# Changing a nanobody against high molecular weight rubredoxin

The target is high molecular weight rubredoxin from Actinomycetes.

Target sequence: MCGHQDAFDDMVDAIDYPMFVVTVASSGRRAGCLVGFASQTSIDPQRFLIGISKRNHTHDIALDADHLAVHLLPKDRLDLAKLFGGHSGYEVDKFTRCEWSEGPHGLPILDGAAFWFAGEILRRIDTGDHDGFLLEPVDGGTRTGSEDPKAWITFSDVHDLEPGRDA

Starting nanobody, numbered sequentially along the chain: QVQLQESGGGLVQPGGSLRLSCAASGFTSIMDTMSWVRQAPGEGREWVSTIILIEDAPYYADSVEGRFTIARDNVKNTLYLLMDSLKSDDTAVYYCARGRWGRSRHRFDYWGQGTQVTVSS

Predicted complex (target, then binder):
Amino acid sequence: MCGHQDAFDDMVDAIDYPMFVVTVASSGRRAGCLVGFASQTSIDPQRFLIGISKRNHTHDIALDADHLAVHLLPKDRLDLAKLFGGHSGYEVDKFTRCEWSEGPHGLPILDGAAFWFAGEILRRIDTGDHDGFLLEPVDGGTRTGSEDPKAWITFSDVHDLEPGRDA
Amino acid sequence: QVQLQESGGGLVQPGGSLRLSCAASGFTSIMDTMSWVRQAPGEGREWVSTIILIEDAPYYADSVEGRFTIARDNVKNTLYLLMDSLKSDDTAVYYCARGRWGRSRHRFDYWGQGTQVTVSS
């Protein structure tokens, strides 16, 4: 029992992966959070699976939504990762602290994203302490002038950030 | 170097309340988890509660859900455990522990010294 948990933890500690910002709007409310439990899970049909903690405010709004927006951010926008991932115990309207516009299905789309897609929620899957949201991409965009210079925000980039003291 | 120091333990009657504190020093990442783990005499360690900063999400063992509340004060870099409706089987040494997001509830990089909670009539 403990041995395979240690081996799994070792693997998790060793990997690095992209971090995404997920946004949602429903019933006049909007929310967003930083997400690391995320991957494409099918090529045909196209599927993307994201995990959102059952305890996260974004999760509560996502339960009543039909769509989510998923954002891939360039490394020079760690400020957005900090904004959507760094707040402790207090709701701040993050959308007053960043540039965004209304996108398809009323979804907030972050101006800082290099790439984004709007996904239709096909299923909500109880995966444990998170729910999995299985998405079908139905719209998306790339910002003009986003020459792919480099790399996108990863777990290791976010690991170097301190919790939000500026909230 | 990260250091964790618990306080707030004591003797309390069943049904009573206590608030534990864990003062942390050193660097803290938004990818950190902060946890309470307890150990009763002659028993193994039992995970109690975790707060994950990046998800702004608290988690609780079934045995304490609804009775215990975990909270963090980022300005003071202090973790709290508010314990209500205490029972005799909550008697244990309570440790503060720091881990990393994505890791199991059995693996922590840093541990405090512990604070004793005793629930008896």
């Amino acid at each position: 029992m403990c041995g395979h948990q240690d081996a799994f933890d070792d693997m998790v500690d060793a990997i690095d992966y992209p971090m995404f910002v997920v946004t949602v709007a429903s019933s006049g409310r909007r929310a967003g959070c930083l997400v690391g439990f995320a991957s494409q899970t099918s090529i045909d049909p196209q599927r993307f699976l994201i995990g959102i903690s059952k305890r996260n405010h974004t999760h509560d709004i996502a339960l009543d939504a039909d769509h989510l927006a998923v954002h891939l951010l360039p490394k020079d926008r760690l400020d957005l990762a900090k904004l959507f991932g760094g707040h402790s115990g207090y709701e701040v309207d993050k959308f007053t602290r960043c540039e965004w516009s209304e996108g398809p299905h009323g979804l907030p789309i972050l101006d800082g994203a290099a790439f984004w897609f709007a996904g239709e929620i096909l299923r909500r899957i109880d995966t444990g302490d998170h729910d999995g949201f299985l998405l079908e991409p139905v719209d998306g965009g790339t910002r003009t002038g986003s020459e792919d210079p480099k790399a996108w925000i990863t777990f290791s980039d976010v690991h170097d950030l301190e919790p939000g003291r500026d909230a | 170097q990260v250091q964790l120091q618990e306080s707030g333990g004591g003797l309390v009657q069943p049904g009573g309340s206590l608030r534990l504190s864990c003062a942390a020093s050193g660097f803290t990442s938004i990818m950190d988890t902060m946890s309470w783990v307890r150990q009763a005499p002659g028993e193994g360690r039992e995970w109690v509660s975790t707060i994950i900063l990046i998800e702004d999400a608290p988690y609780y063992a079934d045995s304490v859900e609804g009775r215990f509340t975990i909270a963090r004060d980022n300005v003071k870099n202090t973790l709290y455990l508010l314990m209500d409706s205490l029972k005799s089987d909550d008697t244990a040494v309570y440790y503060c522990a720091r881990g990393r997001w994505g890791r199991s509830r059995h693996r922590f990089d840093y541990w405090g010294q512990g604070t004793q909670v005793t629930v008896s009539s």

Every structure and binding verdict here comes from computational prediction rather than measurement.

## Round 1: D to L at position 56

The binder's D56, in CDR2, hydrogen bonds to the backbone of target G89. With leucine, predicted binding is about the same, so the starting design remains the parent, the best design so far. L56 rests against target G86, H87 and S88, while binder H106 loses its bond to target Q5. The new packing may offset the lost polar contacts.

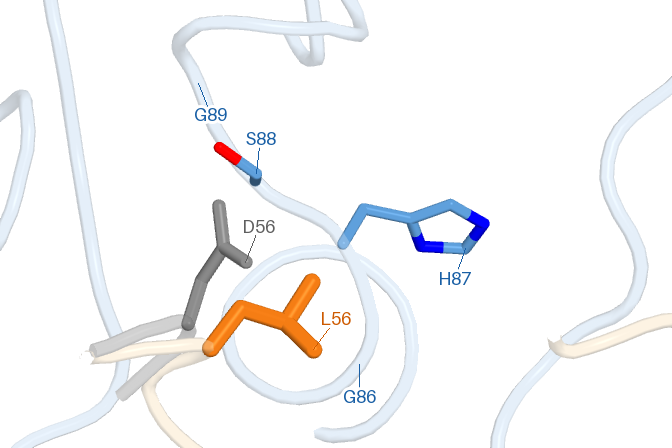
D to L at position 56, old side chain gray and new orange, with target G86, H87, S88 and G89 in blue. In every panel, a dashed line is a polar contact in that particular model; the text counts only contacts that most of the models share.

## Round 2: S to Q at position 104

In CDR3, S104 hydrogen bonds to target D9 through both backbone and side chain. The glutamine variant is a far poorer predicted binder and is dropped. It has no reliable pose to inspect, but a longer side chain may spoil the close approach to D9.

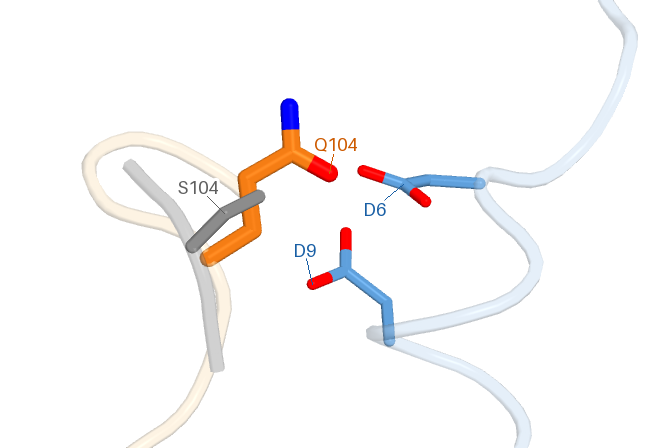
S to Q at position 104, with target D6 and D9.

## Round 3: M to F at position 31

M31 in CDR1 lies against target F155, V158 and H159. Phenylalanine makes a much poorer predicted binder, so methionine stays. The variant cannot be placed with confidence, which leaves the cause open, though hydrophobicity alone seems insufficient here.

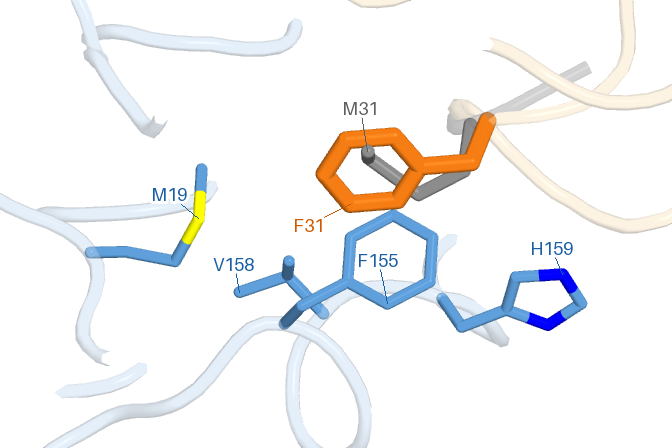
M to F at position 31, with target M19, F155, V158 and H159.

## Round 4: P to I at position 58

P58 in CDR2 leans on target R55. The isoleucine variant is a better predicted binder and becomes the parent. I58 only grazes R55, so direct contact does not explain the gain. Removing proline frees the backbone and restores an amide hydrogen, which may help the loop settle.

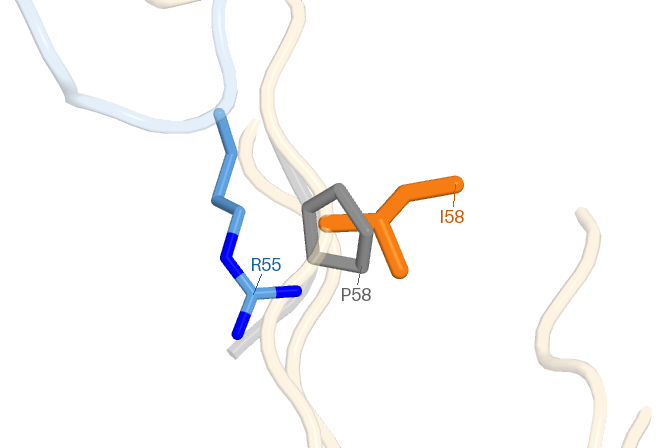
P to I at position 58, with target R55.

## Round 5: S to R at position 104

Arginine replaces the serine that hydrogen bonds to target D9. The result is a poorer predicted binder and is set aside. R104 hardly reaches D9, and binder Y59, W101 and R107 lose contacts with target D129, G36 and D6, respectively. Fit against this acidic helix apparently matters more than an extra positive charge.

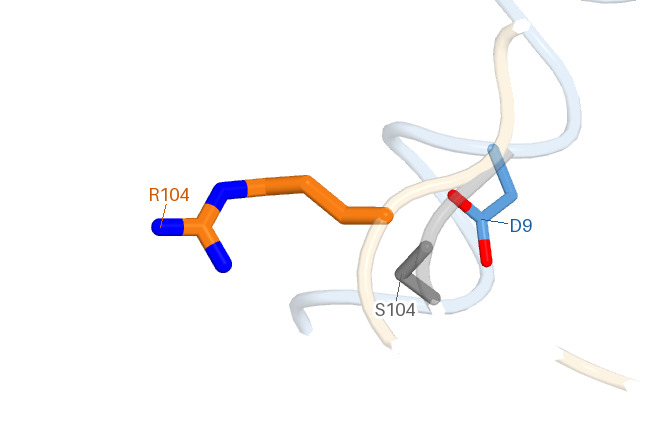
S to R at position 104, with target D9.

## Round 6: R to P at position 107

R107 in CDR3 forms a salt bridge with target D10, touches D9 and hydrogen bonds to the D6 backbone. Proline gives a far poorer predicted binder, and the parent stands. No trustworthy pose emerges. Proline cannot supply arginine's charge or donate hydrogen bonds, and it may also distort the loop.

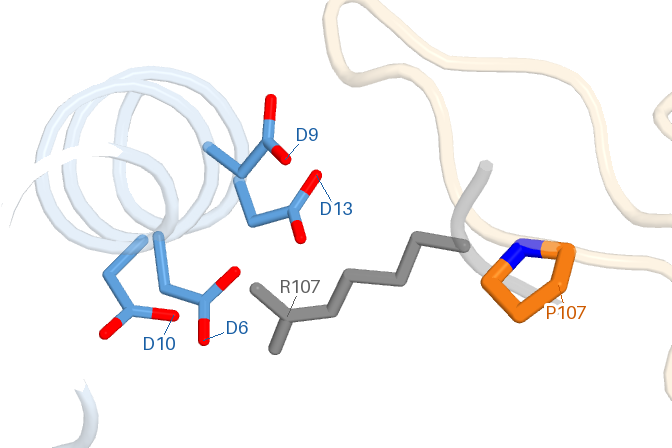
R to P at position 107, with target D6, D9, D10 and D13.

## Round 7: I to R at position 30 and L to W at position 53

I30 in CDR1 touches target G85, G86, V158 and L161 through P163, with a backbone hydrogen bond to L161. Binder L53, in CDR2, also touches P163. Together the changes make a much poorer predicted binder and are discarded. The pose is uncertain. Two larger side chains may crowd P163, but this round cannot separate their effects.

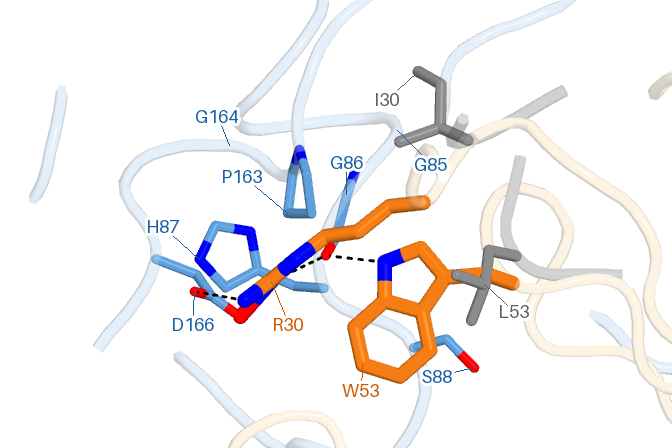
I to R at position 30 and L to W at position 53, with target G85 through S88, P163, G164 and D166.

## Round 8: E to D at position 55 and D to L at position 56

Binder E55 touches target S53 and hydrogen bonds to H130 and, through its backbone, to target N56. Binder D56 bonds to target S88 and G89. The variant is a comparable predicted binder and is not kept.

D55 only brushes target S53, N56 and G85, while L56 lies against H87 and S88. Binder T28, S29 and I54 gain packing as L53 loses target P163, so gains and losses may cancel.

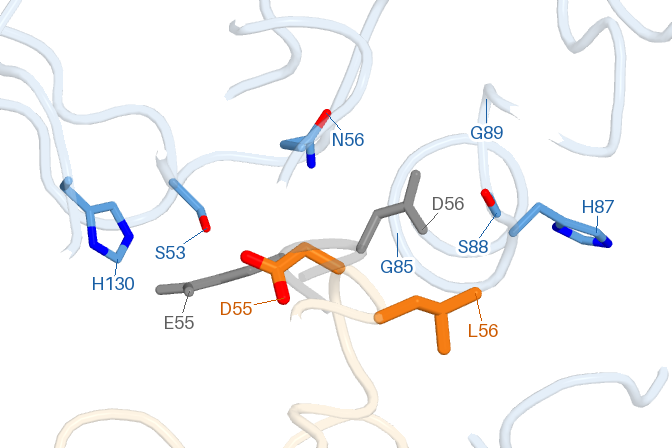
E to D at position 55 and D to L at position 56, with target S53, N56, G85, H87, S88, G89 and H130.

## Round 9: Y to D at position 59 and R to K at position 103

Y59 in CDR2 hydrogen bonds to target S53 and rests on R55 and D129. R103 in CDR3 touches target D9 and forms a salt bridge with D13. This pair yields a far poorer predicted binder and is dropped. Without a dependable pose, either change could be responsible: aspartate may repel D129, and lysine may pair less well with D13.

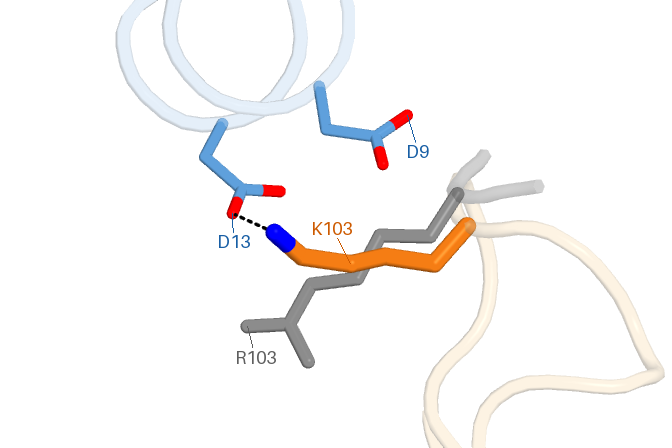
R to K at position 103, with target D9 and D13.

## Round 10: I to R at position 30 and D to E at position 56

Binder I30 sits between the target loops around G85 and L161, and D56 bonds to target S88 and G89. The combination is a better predicted binder and becomes the parent.

R30 keeps the backbone bond to target L161, reaches K82 and hydrogen bonds to the G85 and E162 backbones. E56 bonds to the backbones of target G86 and H87 and forms a salt bridge with K94. Binder L53 also gains a backbone bond to G86. The longer side chains probably reach polar partners that were out of range, though neither change can be credited alone. Arginine at 30 can evidently be accommodated, casting suspicion on W53 or that pairing in round 7.

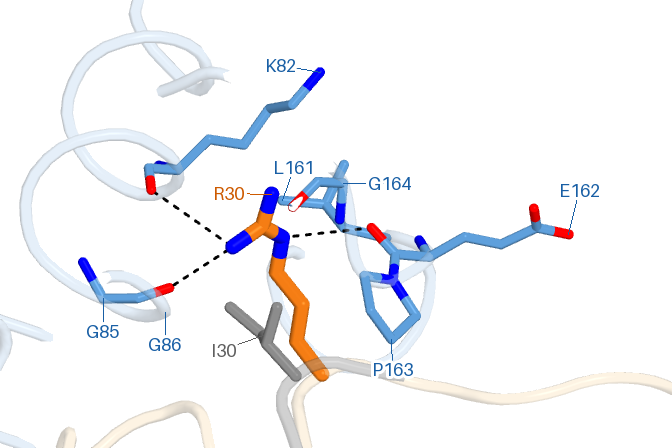
I to R at position 30, with target K82, G85, G86 and L161 through G164.

## Round 11: R to W at position 30

R30 hydrogen bonds to the backbones of target G85, L161 and E162. Tryptophan gives a similar predicted binder, so arginine stays. W30 retains the L161 bond and spreads over target A81, K82, G86, V158 and P163, while binder E56 loses its hold on G86. Broad packing seems able to replace arginine's side-chain bonds.

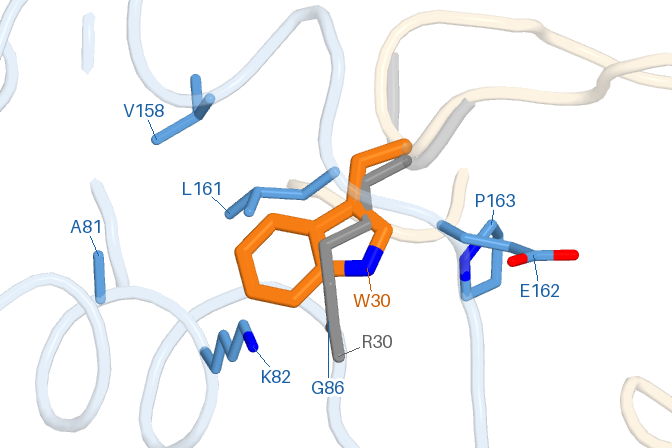
R to W at position 30, with target A81, K82, G86, V158 and L161 through P163.

## Round 12: S to N at position 29 and E to S at position 55

S29 in CDR1 hydrogen bonds to the backbone of target H159, and binder E55 bonds to target N56 and H130. Changing both produces a much poorer predicted binder, which is discarded. No convincing pose is found. Asparagine may fit badly beside H159, or serine may fall short of H130, although round 8 gives up that bond without a net penalty.

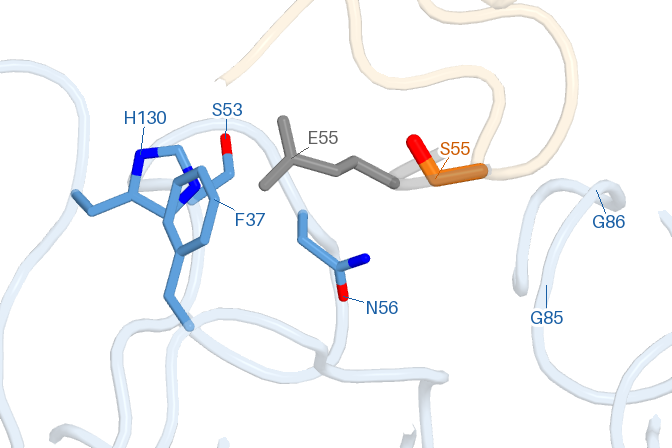
E to S at position 55, overlaid on the parent's pose, with target F37, S53, N56, G85, G86 and H130.

## Round 13: Y to W at position 59

Y59 hydrogen bonds to target S53 while lying against R55 and D129. The tryptophan variant is a poorer predicted binder, so tyrosine remains. W59 keeps the packing but loses the bond, and binder R105 loses its salt bridge to D129. These losses probably outweigh contacts gained by binder R30 and E55.

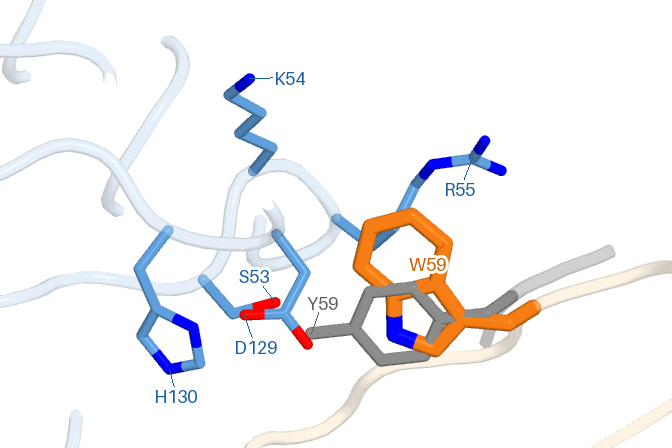
Y to W at position 59, with target S53, K54, R55, D129 and H130.

## Round 14: W to Y at position 101

W101 in CDR3 covers a largely hydrophobic patch of target Y17, M19, G36, F37 and F155. Tyrosine makes a better predicted binder and is carried forward. Y101 touches only F37 and F155, so the contacts do not explain the improvement. The smaller ring may simply sit more comfortably.

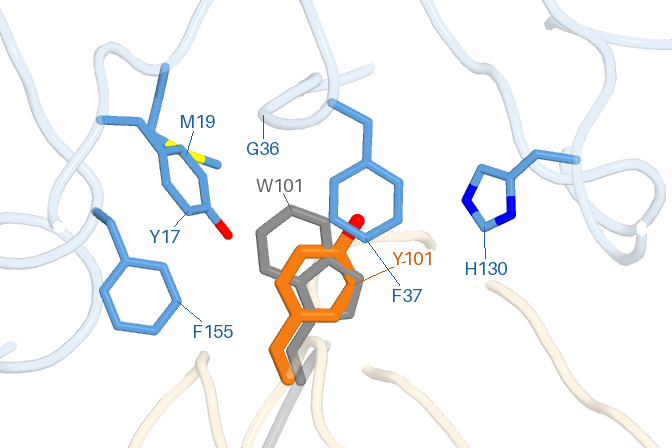
W to Y at position 101, with target Y17, M19, G36, F37, H130 and F155.

## Round 15: M to Y at position 31

M31 now nestles against target M19, F155, V158 and H159. With tyrosine, the design is an equivalent predicted binder, and the parent is retained. Y31 gives up M19 and F155 but hydrogen bonds to the target G85 backbone, a bond binder R30 loses. The hydroxyl may explain why tyrosine fares better than phenylalanine, though the parents also differ.

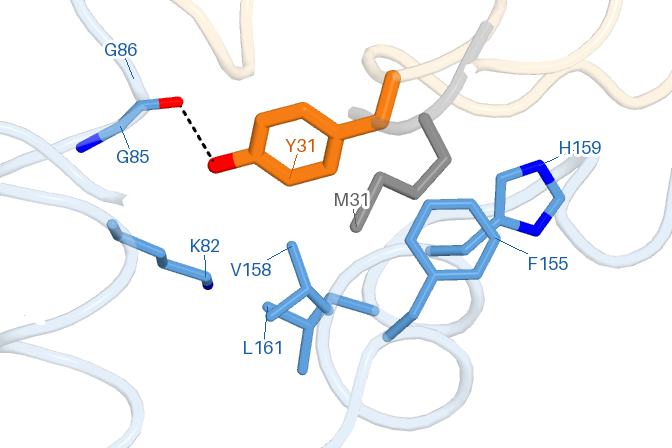
M to Y at position 31, with target K82, G85, G86, F155, V158, H159 and L161.

## Round 16: I to V at position 58

In this parent, the I58 backbone hydrogen bonds to target R55. Valine leaves predicted binding essentially level, so isoleucine stays. V58 makes only glancing contact with R55, and binder I54 loses its packing on target L34, G85 and V158. This tolerance fits the idea that removing proline is what helps in round 4.

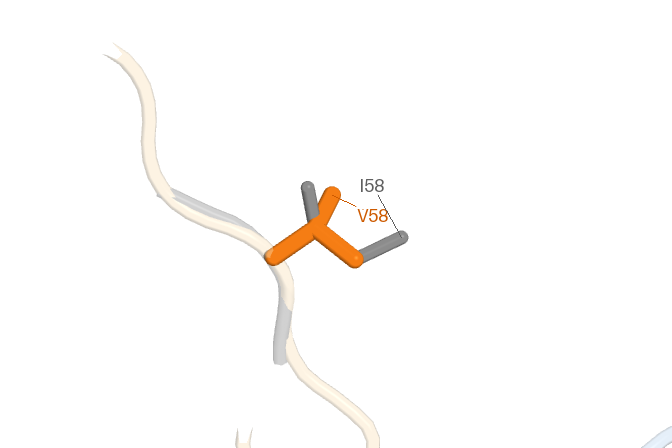
I to V at position 58, with no target residue near enough to draw.

## What this target wants from a binder

The best design comes from round 14 and is a far better predicted binder than the start. It carries I to R at position 30, D to E at position 56, P to I at position 58 and W to Y at position 101.

Final sequence: QVQLQESGGGLVQPGGSLRLSCAASGFTSRMDTMSWVRQAPGEGREWVSTIILIEEAIYYADSVEGRFTIARDNVKNTLYLLMDSLKSDDTAVYYCARGRYGRSRHRFDYWGQGTQVTVSS

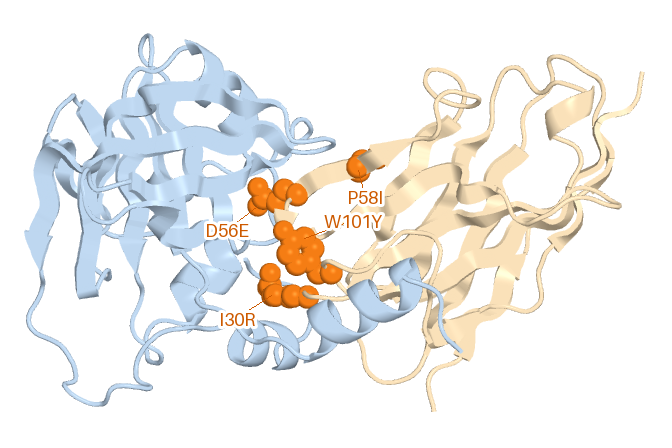
The final complex, target pale blue and binder pale orange, with side chains that differ from the start as orange spheres.

In CDR3, the predictions favor keeping R100, R103 and R107 along the target's acidic helix from D6 to D13, with a small serine at 104 bonding to D9. Tyrosine is preferred to tryptophan at 101, against target F37 and F155.

In CDR1, they favor arginine or tryptophan at 30, spanning the target loops near G85 and L161, and methionine or tyrosine at 31. In CDR2, they favor isoleucine or valine at 58 and a tyrosine at 59 that bonds to target S53. Glutamate at 56, reaching target K94, is favored in combination with R30.

The predictions argue against proline at 58 or 107, long side chains at 104, phenylalanine at 31 and tryptophan at 59. They also disfavor the binder pairs R30 with W53, D59 with K103, and N29 with S55, although the share of each change is unresolved.